# Mutations in a minibinder against MazG

The target was MazG nucleotide pyrophosphohydrolase from Sporomusaceae.

Target sequence: MQMIIKNALEQIEVLVRNLKKENNMERLLCYSAVITIINRIEDITKEERIPNYVIYKNDLLESCEKICNLEDNTGDVGQLIGKALVAIRNLKSYQCFNVDNHHI

Starting binder sequence: SSEEERFKTLFTKGLISGSPEDFEKLVKRAGYKTKAIKKGVKKVRKLLKKYIEIIMEADEDEVEDVFRELLDKARKIARKAKEEMEEENAQ

Backbone model:
Amino acid sequence: MQMIIKNALEQIEVLVRNLKKENNMERLLCYSAVITIINRIEDITKEERIPNYVIYKNDLLESCEKICNLEDNTGDVGQLIGKALVAIRNLKSYQCFNVDNHHI
Amino acid sequence: SSEEERFKTLFTKGLISGSPEDFEKLVKRAGYKTKAIKKGVKKVRKLLKKYIEIIMEADEDEVEDVFRELLDKARKIARKAKEEMEEENAQ
Repeated sequence: MQMIIKNALEQIEVLVRNLKKENNMERLLCYSAVITIINRIEDITKEERIPNYVIYKNDLLESCEKICNLEDNTGDVGQLIGKALVAIRNLKSYQCFNVDNHHI
Repeated sequence: SSEEERFKTLFTKGLISGSPEDFEKLVKRAGYKTKAIKKGVKKVRKLLKKYIEIIMEADEDEVEDVFRELLDKARKIARKAKEEMEEENAQ
């Protein structure tokens, strides 16, 4: 996996670990930055993505969106952050960007 | 609170939208003038593109600090856009 893609996913991880409970501009901008980084990753990896990429991307984005839209930010924020971090780990794996290693 | 949530939703959709026409329709449907929010969204999108290219090539140790700088600058632009939109609606 290209160093650029690895760095991009690590930056998304930093954003996720620092998401705040409150609905403020920081959470909104963090979510928008995650989307922008994902779009850039997709431009770079057009022919290398496998079907599991879409699953893990959606898991990441849905978790982040839920965190950003929580009005009361109850105890579930930790679970949502955990789900996003798992999605990031799965995006780093060969299962998303290397069809030959994942074929079977 | 309601106005703040509406601004947040609109600004986010502007940042991730692929269609300027759809975004403009969404803003107008929400009852807001479009000038300030479009300007702010455009500025943040340019900022994001610039910083993300740098971040994707940076060393792991530098990533967090550069990204915080990006967020600080984007936050200032978004606040200015919100203030300008409030001024537009008051006029």

Every structure and binding outcome here came from computation rather than experiment.

## Trial 1: V63→Q

The V63→Q change was predicted to be roughly neutral for binding. On binder helix 4, valine had packed against target Q11, whereas glutamine hydrogen-bonded to target N7. The polar contact may have offset the lost packing. The starting design remained the current lead.

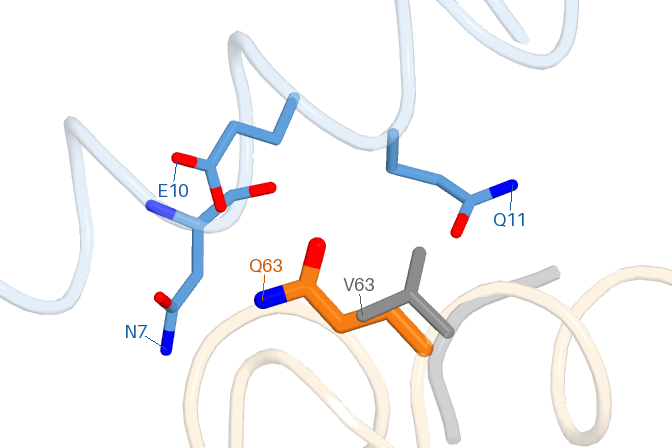
V63→Q beside target N7, E10 and Q11, with the old side chain gray, the new one orange and target residues blue. Each close-up shows one of several predicted models, with close polar atoms joined by dashes; some don't hold up in repeat predictions, and the text doesn't count them.

## Trial 2: L71→V

Next came L71→V, which improved predicted binding and was kept. The helix 4 leucine had touched target L29, and valine touched both E26 and L29. Binder L48 gained target S32 and binder M56 gained a backbone hydrogen bond to target Q11 while losing I4. Binder L15 shifted from target S32 to L28. The shorter side chain may have let the helices settle differently.

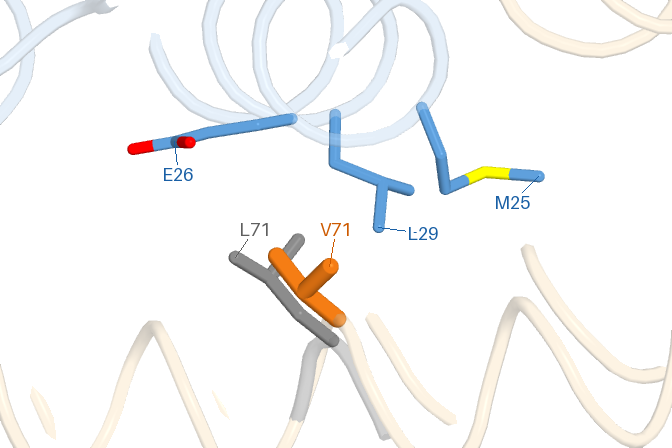
L71→V near target M25, E26 and L29, with the old binder overlaid on the new pose.

## Trial 3: L70→D

With the current lead as the baseline, L70→D sharply lowered predicted affinity and was dropped. This helix 4 leucine had only grazed target L29, yet the aspartate variant could not be placed reliably on the target. A charge beside a hydrophobic patch was plausibly costly, though no dependable contacts were available to confirm it.

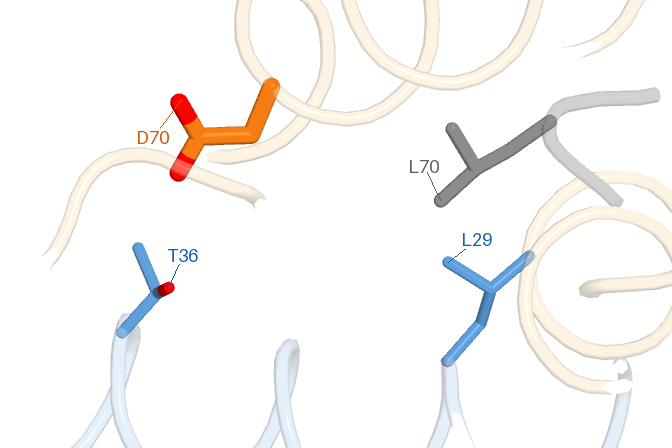
L70→D overlaid on the earlier design's pose, with target L29 and T36.

## Trial 4: M56→L

Applied to this binder, M56→L was predicted to be beneficial and was carried forward. On helix 3, methionine had contacted target R40 and made a backbone hydrogen bond to Q11. Leucine instead nestled against target A8 and I37, nonpolar residues that probably suited its compact, branched shape.

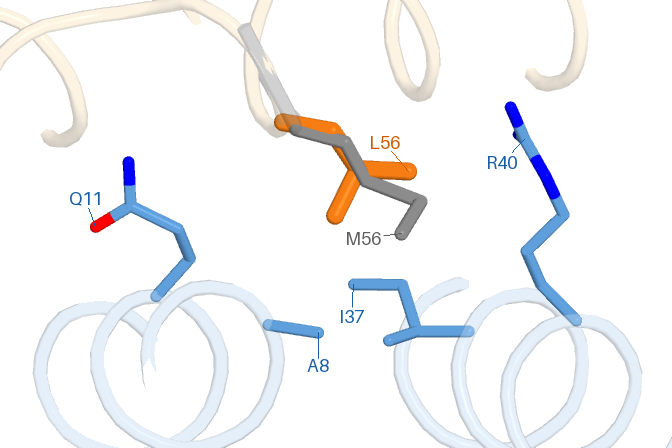
M56→L with target A8, Q11, I37 and R40.

## Trial 5: K8→M

The K8→M variant gained predicted affinity and became the current lead. The helix 1 lysine had no stable partner on the target, while methionine lay against target M25. Binder T12 and L70 also picked up target L29, and binder V63 met target Q11. Replacing a charge with a flexible nonpolar chain apparently extended the hydrophobic interface.

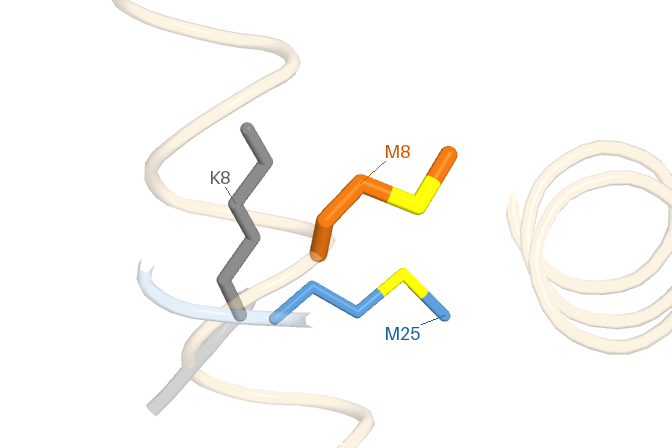
K8→M with target M25.

## Trial 6: L15→V

For the L15→V variant, modelled binding was weaker than that of the current lead, so leucine stayed. From helix 1 it had rested on target S32, but valine only brushed L29 and S32, suggesting insufficient reach. Binder T9 gained a hydrogen bond to target N24, but binder L70 lost target L29 and binder R68 approached the similarly charged target K20.

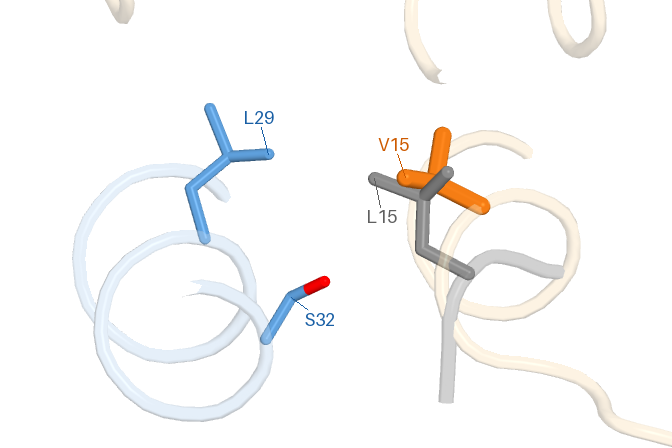
L15→V with target L29 and S32.

## Trial 7: V63→Y

The V63→Y change badly hurt predicted binding and was discarded. In the current lead, valine fitted against target Q11, V14 and L15. Tyrosine kept the first two but exchanged L15 for E10. Binder T12 lost target L29, binder I16 lost target Y31, and binder A58 lost its backbone hydrogen bond to target Q11. Since glutamine had been tolerated, the ring's bulk seemed a likelier cause than its polarity.

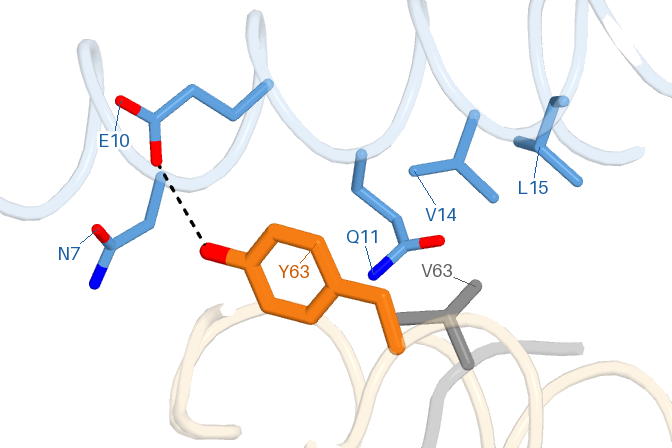
V63→Y with target N7, E10, Q11, V14 and L15.

## Trial 8: I16→S

Then came I16→S, which worsened computed binding and was not kept. The helix 1 isoleucine had spanned target L28, Y31 and S32, while serine reached only L28. Binder F11 and L15 gained packing, but binder M8, T12 and I52 lost some. A small polar side chain probably covered this largely hydrophobic patch poorly.

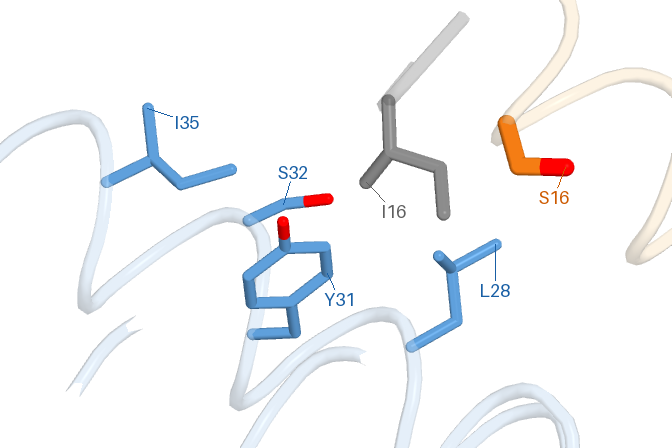
I16→S with target L28, Y31, S32 and I35.

## Trial 9: L70→W

Against the current lead, L70→W kept predicted affinity near baseline, and leucine was retained. Both side chains leaned on target L29, which binder A74 also touched in the variant. The site seemed to accept a larger hydrophobic group without rewarding it.

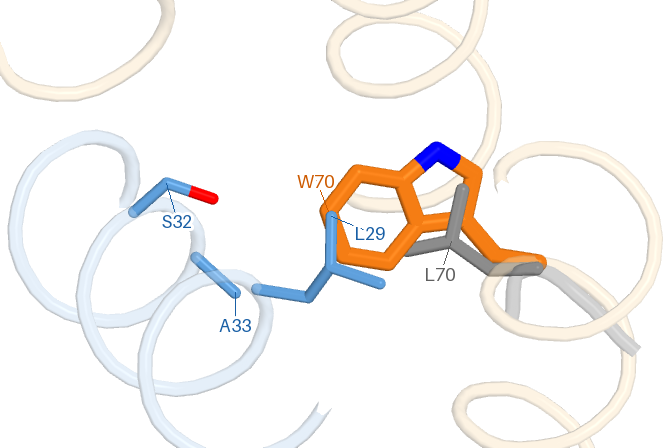
L70→W with target L29, S32 and A33.

## Trial 10: E5→F

In this binder, E5→F was predicted to be highly detrimental and was set aside. The helix 1 glutamate had skimmed target N23, N24 and M25. Phenylalanine pressed against target N24 and E71, while binder T12 and L70 both lost target L29. The new peripheral contacts may have drawn the binder away from more useful packing.

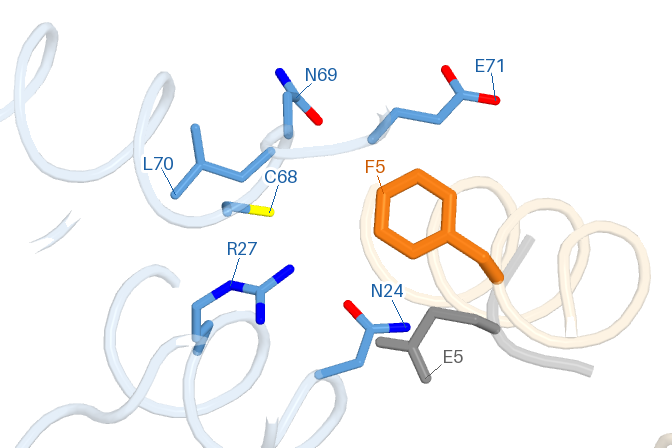
E5→F near target N24, R27, C68, N69, L70 and E71, with the old binder overlaid on the new pose.

## Trial 11: T9→A

The T9→A variant suffered a large loss of predicted affinity and was dropped. The helix 1 threonine had lightly touched target N24, M25 and L28, and alanine made no lasting contact. Those faint contacts did not explain the size of the effect. It may have been indirect, as binder T12 and L70 lost target L29 and binder V63 lost target Q11.

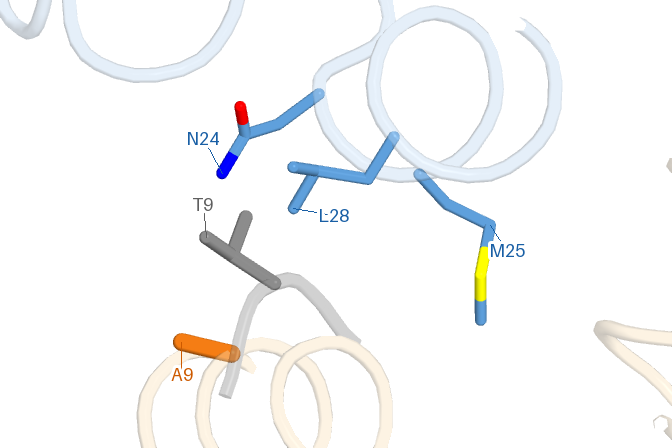
T9→A with target N24, M25 and L28.

## Trial 12: L15→Q

Binding of the L15→Q variant was computed to be weaker than that of the current lead, which stood. Glutamine preserved leucine's packing against target S32 and added hydrogen bonds to the S32 backbone and to T36. Binder E5 met target N24, and binder T12 traded packing on target L29 for a hydrogen bond to S32. Binder I16 lost target S32. The new bonds probably did not repay the lost packing and the cost of stripping water from an amide.

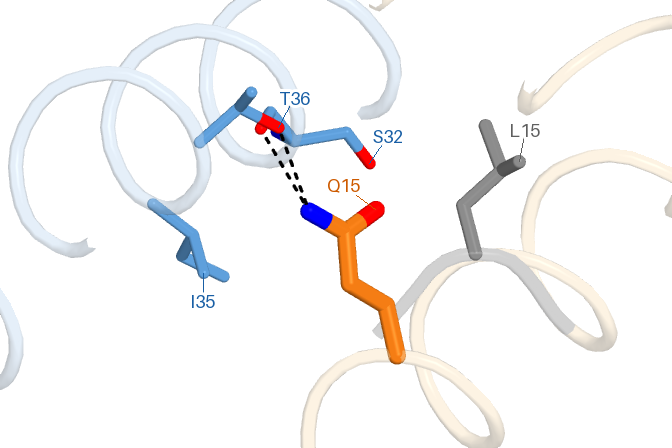
L15→Q near target S32, I35 and T36, with the old binder overlaid on the new pose.

## Trial 13: L15→N

The L15→N change hurt predicted binding and was not adopted. Asparagine scarcely reached target S32, where leucine had sat, and binder V63 lost target Q11. Together with valine and glutamine, this suggested that the position needed both length and nonpolar character.

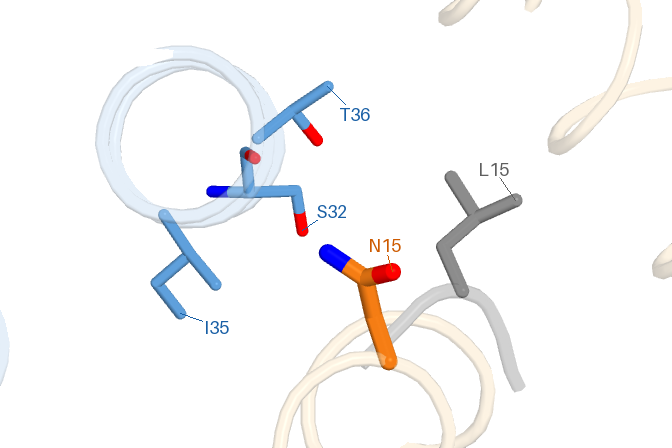
L15→N near target S32, I35 and T36, with the old binder overlaid on the new pose.

## Trial 14: T9→N

This trial took up T9→N, which worsened modelled binding, so threonine stayed. Asparagine replaced its glancing contacts with a hydrogen bond to target N24, but binder M8 lost target M25 and binder T12 lost target L29. Alanine had also cost the latter contact, so threonine may have helped position helix 1.

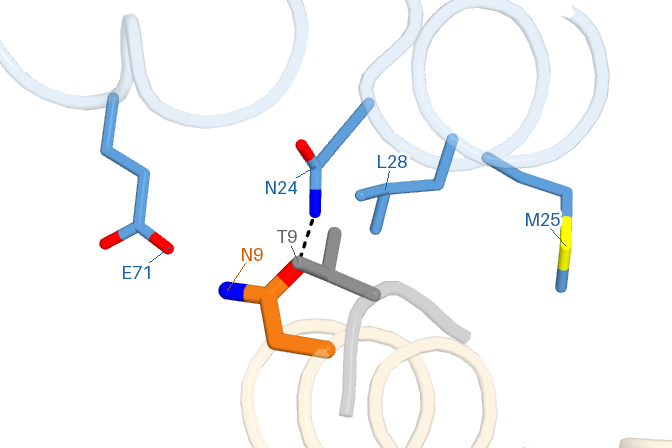
T9→N with target N24, M25, L28 and E71.

## Trial 15: E60→K

Relative to the current lead, E60→K raised predicted affinity and was carried forward. The helix 4 glutamate had lain against target E10, bringing two negative charges together. Lysine kept the packing with the opposite charge. No salt bridge appeared, so relief of repulsion was the likely explanation.

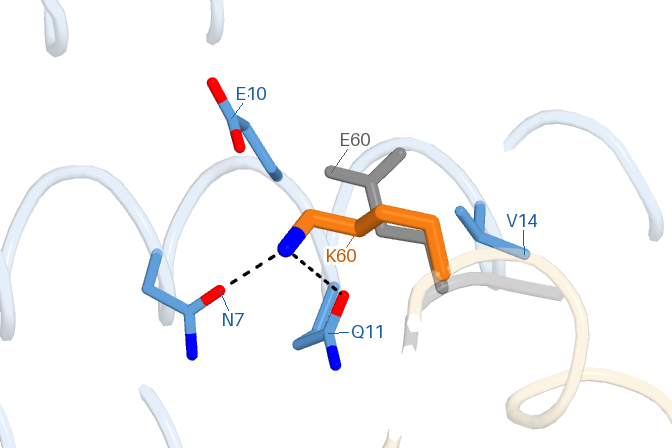
E60→K with target N7, E10, Q11 and V14.

## Trial 16: L56→F

Applied to the current lead, L56→F was predicted to be strongly detrimental and was discarded. Phenylalanine kept target R40 but lost leucine's packing on A8 and I37, and the backbone hydrogen bond moved from target N7 to Q11. Binder T9 met target L70 and binder F67 met target E26, while binder M8, T12 and K13 lost target M25, L29 and L28, respectively. The ring was probably too large and shifted the binder.

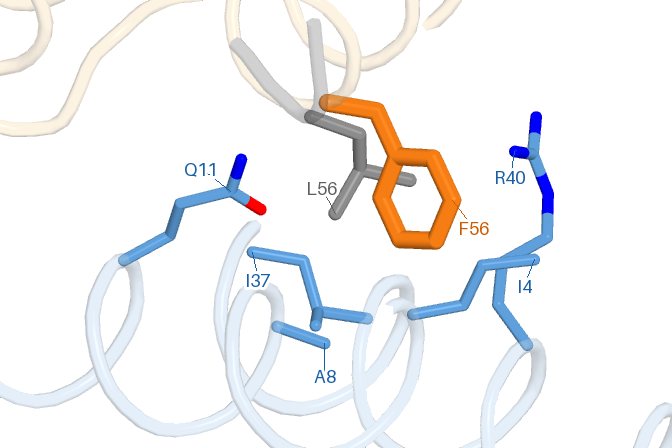
L56→F with target I4, A8, Q11, I37 and R40.

## The design with K8→M, M56→L, E60→K and L71→V

The best design overall carried these four mutations. It had a confidently modelled interface and ranked far above the start in predicted binding.

Final sequence: SSEEERFMTLFTKGLISGSPEDFEKLVKRAGYKTKAIKKGVKKVRKLLKKYIEIILEADKDEVEDVFRELVDKARKIARKAKEEMEEENAQ

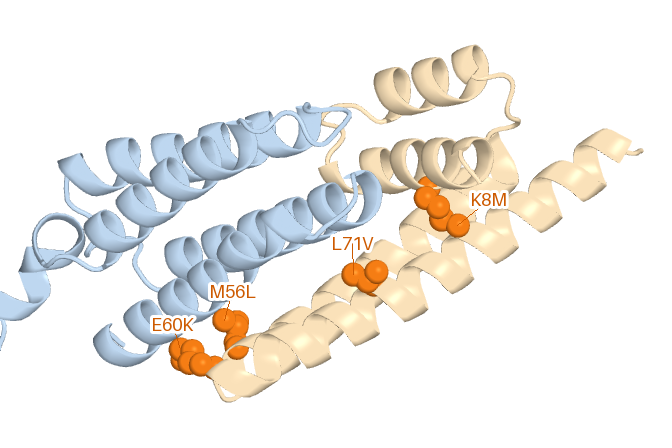
The whole final complex, with the target pale blue, the binder pale orange and side chains that differ from the start as orange spheres.

## What the predictions favored

The predictions favored nonpolar coverage of the target helix running through M25, L28, L29, S32 and I37. Binder M8, T12, L15 and I16 supplied it from helix 1, L48, I52 and L56 from helix 3, and F67, L70 and V71 from helix 4. On the binder, methionine suited position 8, threonine 9, leucine 15 and 56, isoleucine 16 and valine 71. Position 63 accepted valine or glutamine, and 70 accepted leucine or tryptophan.

Complementary charges surrounded this core. Binder K60 sat by target E10, and modelled salt bridges joined binder E53 to target R40, binder E64 to target K21, and binder R68 and R75 to target E26.

The predictions disfavored aromatic rings at binder positions 5, 56 and 63, acidic residues at 60 and 70, alanine or asparagine at 9, and shorter or polar side chains at 15 and 16. Added hydrogen bonds did not compensate when packing on target L29 was lost.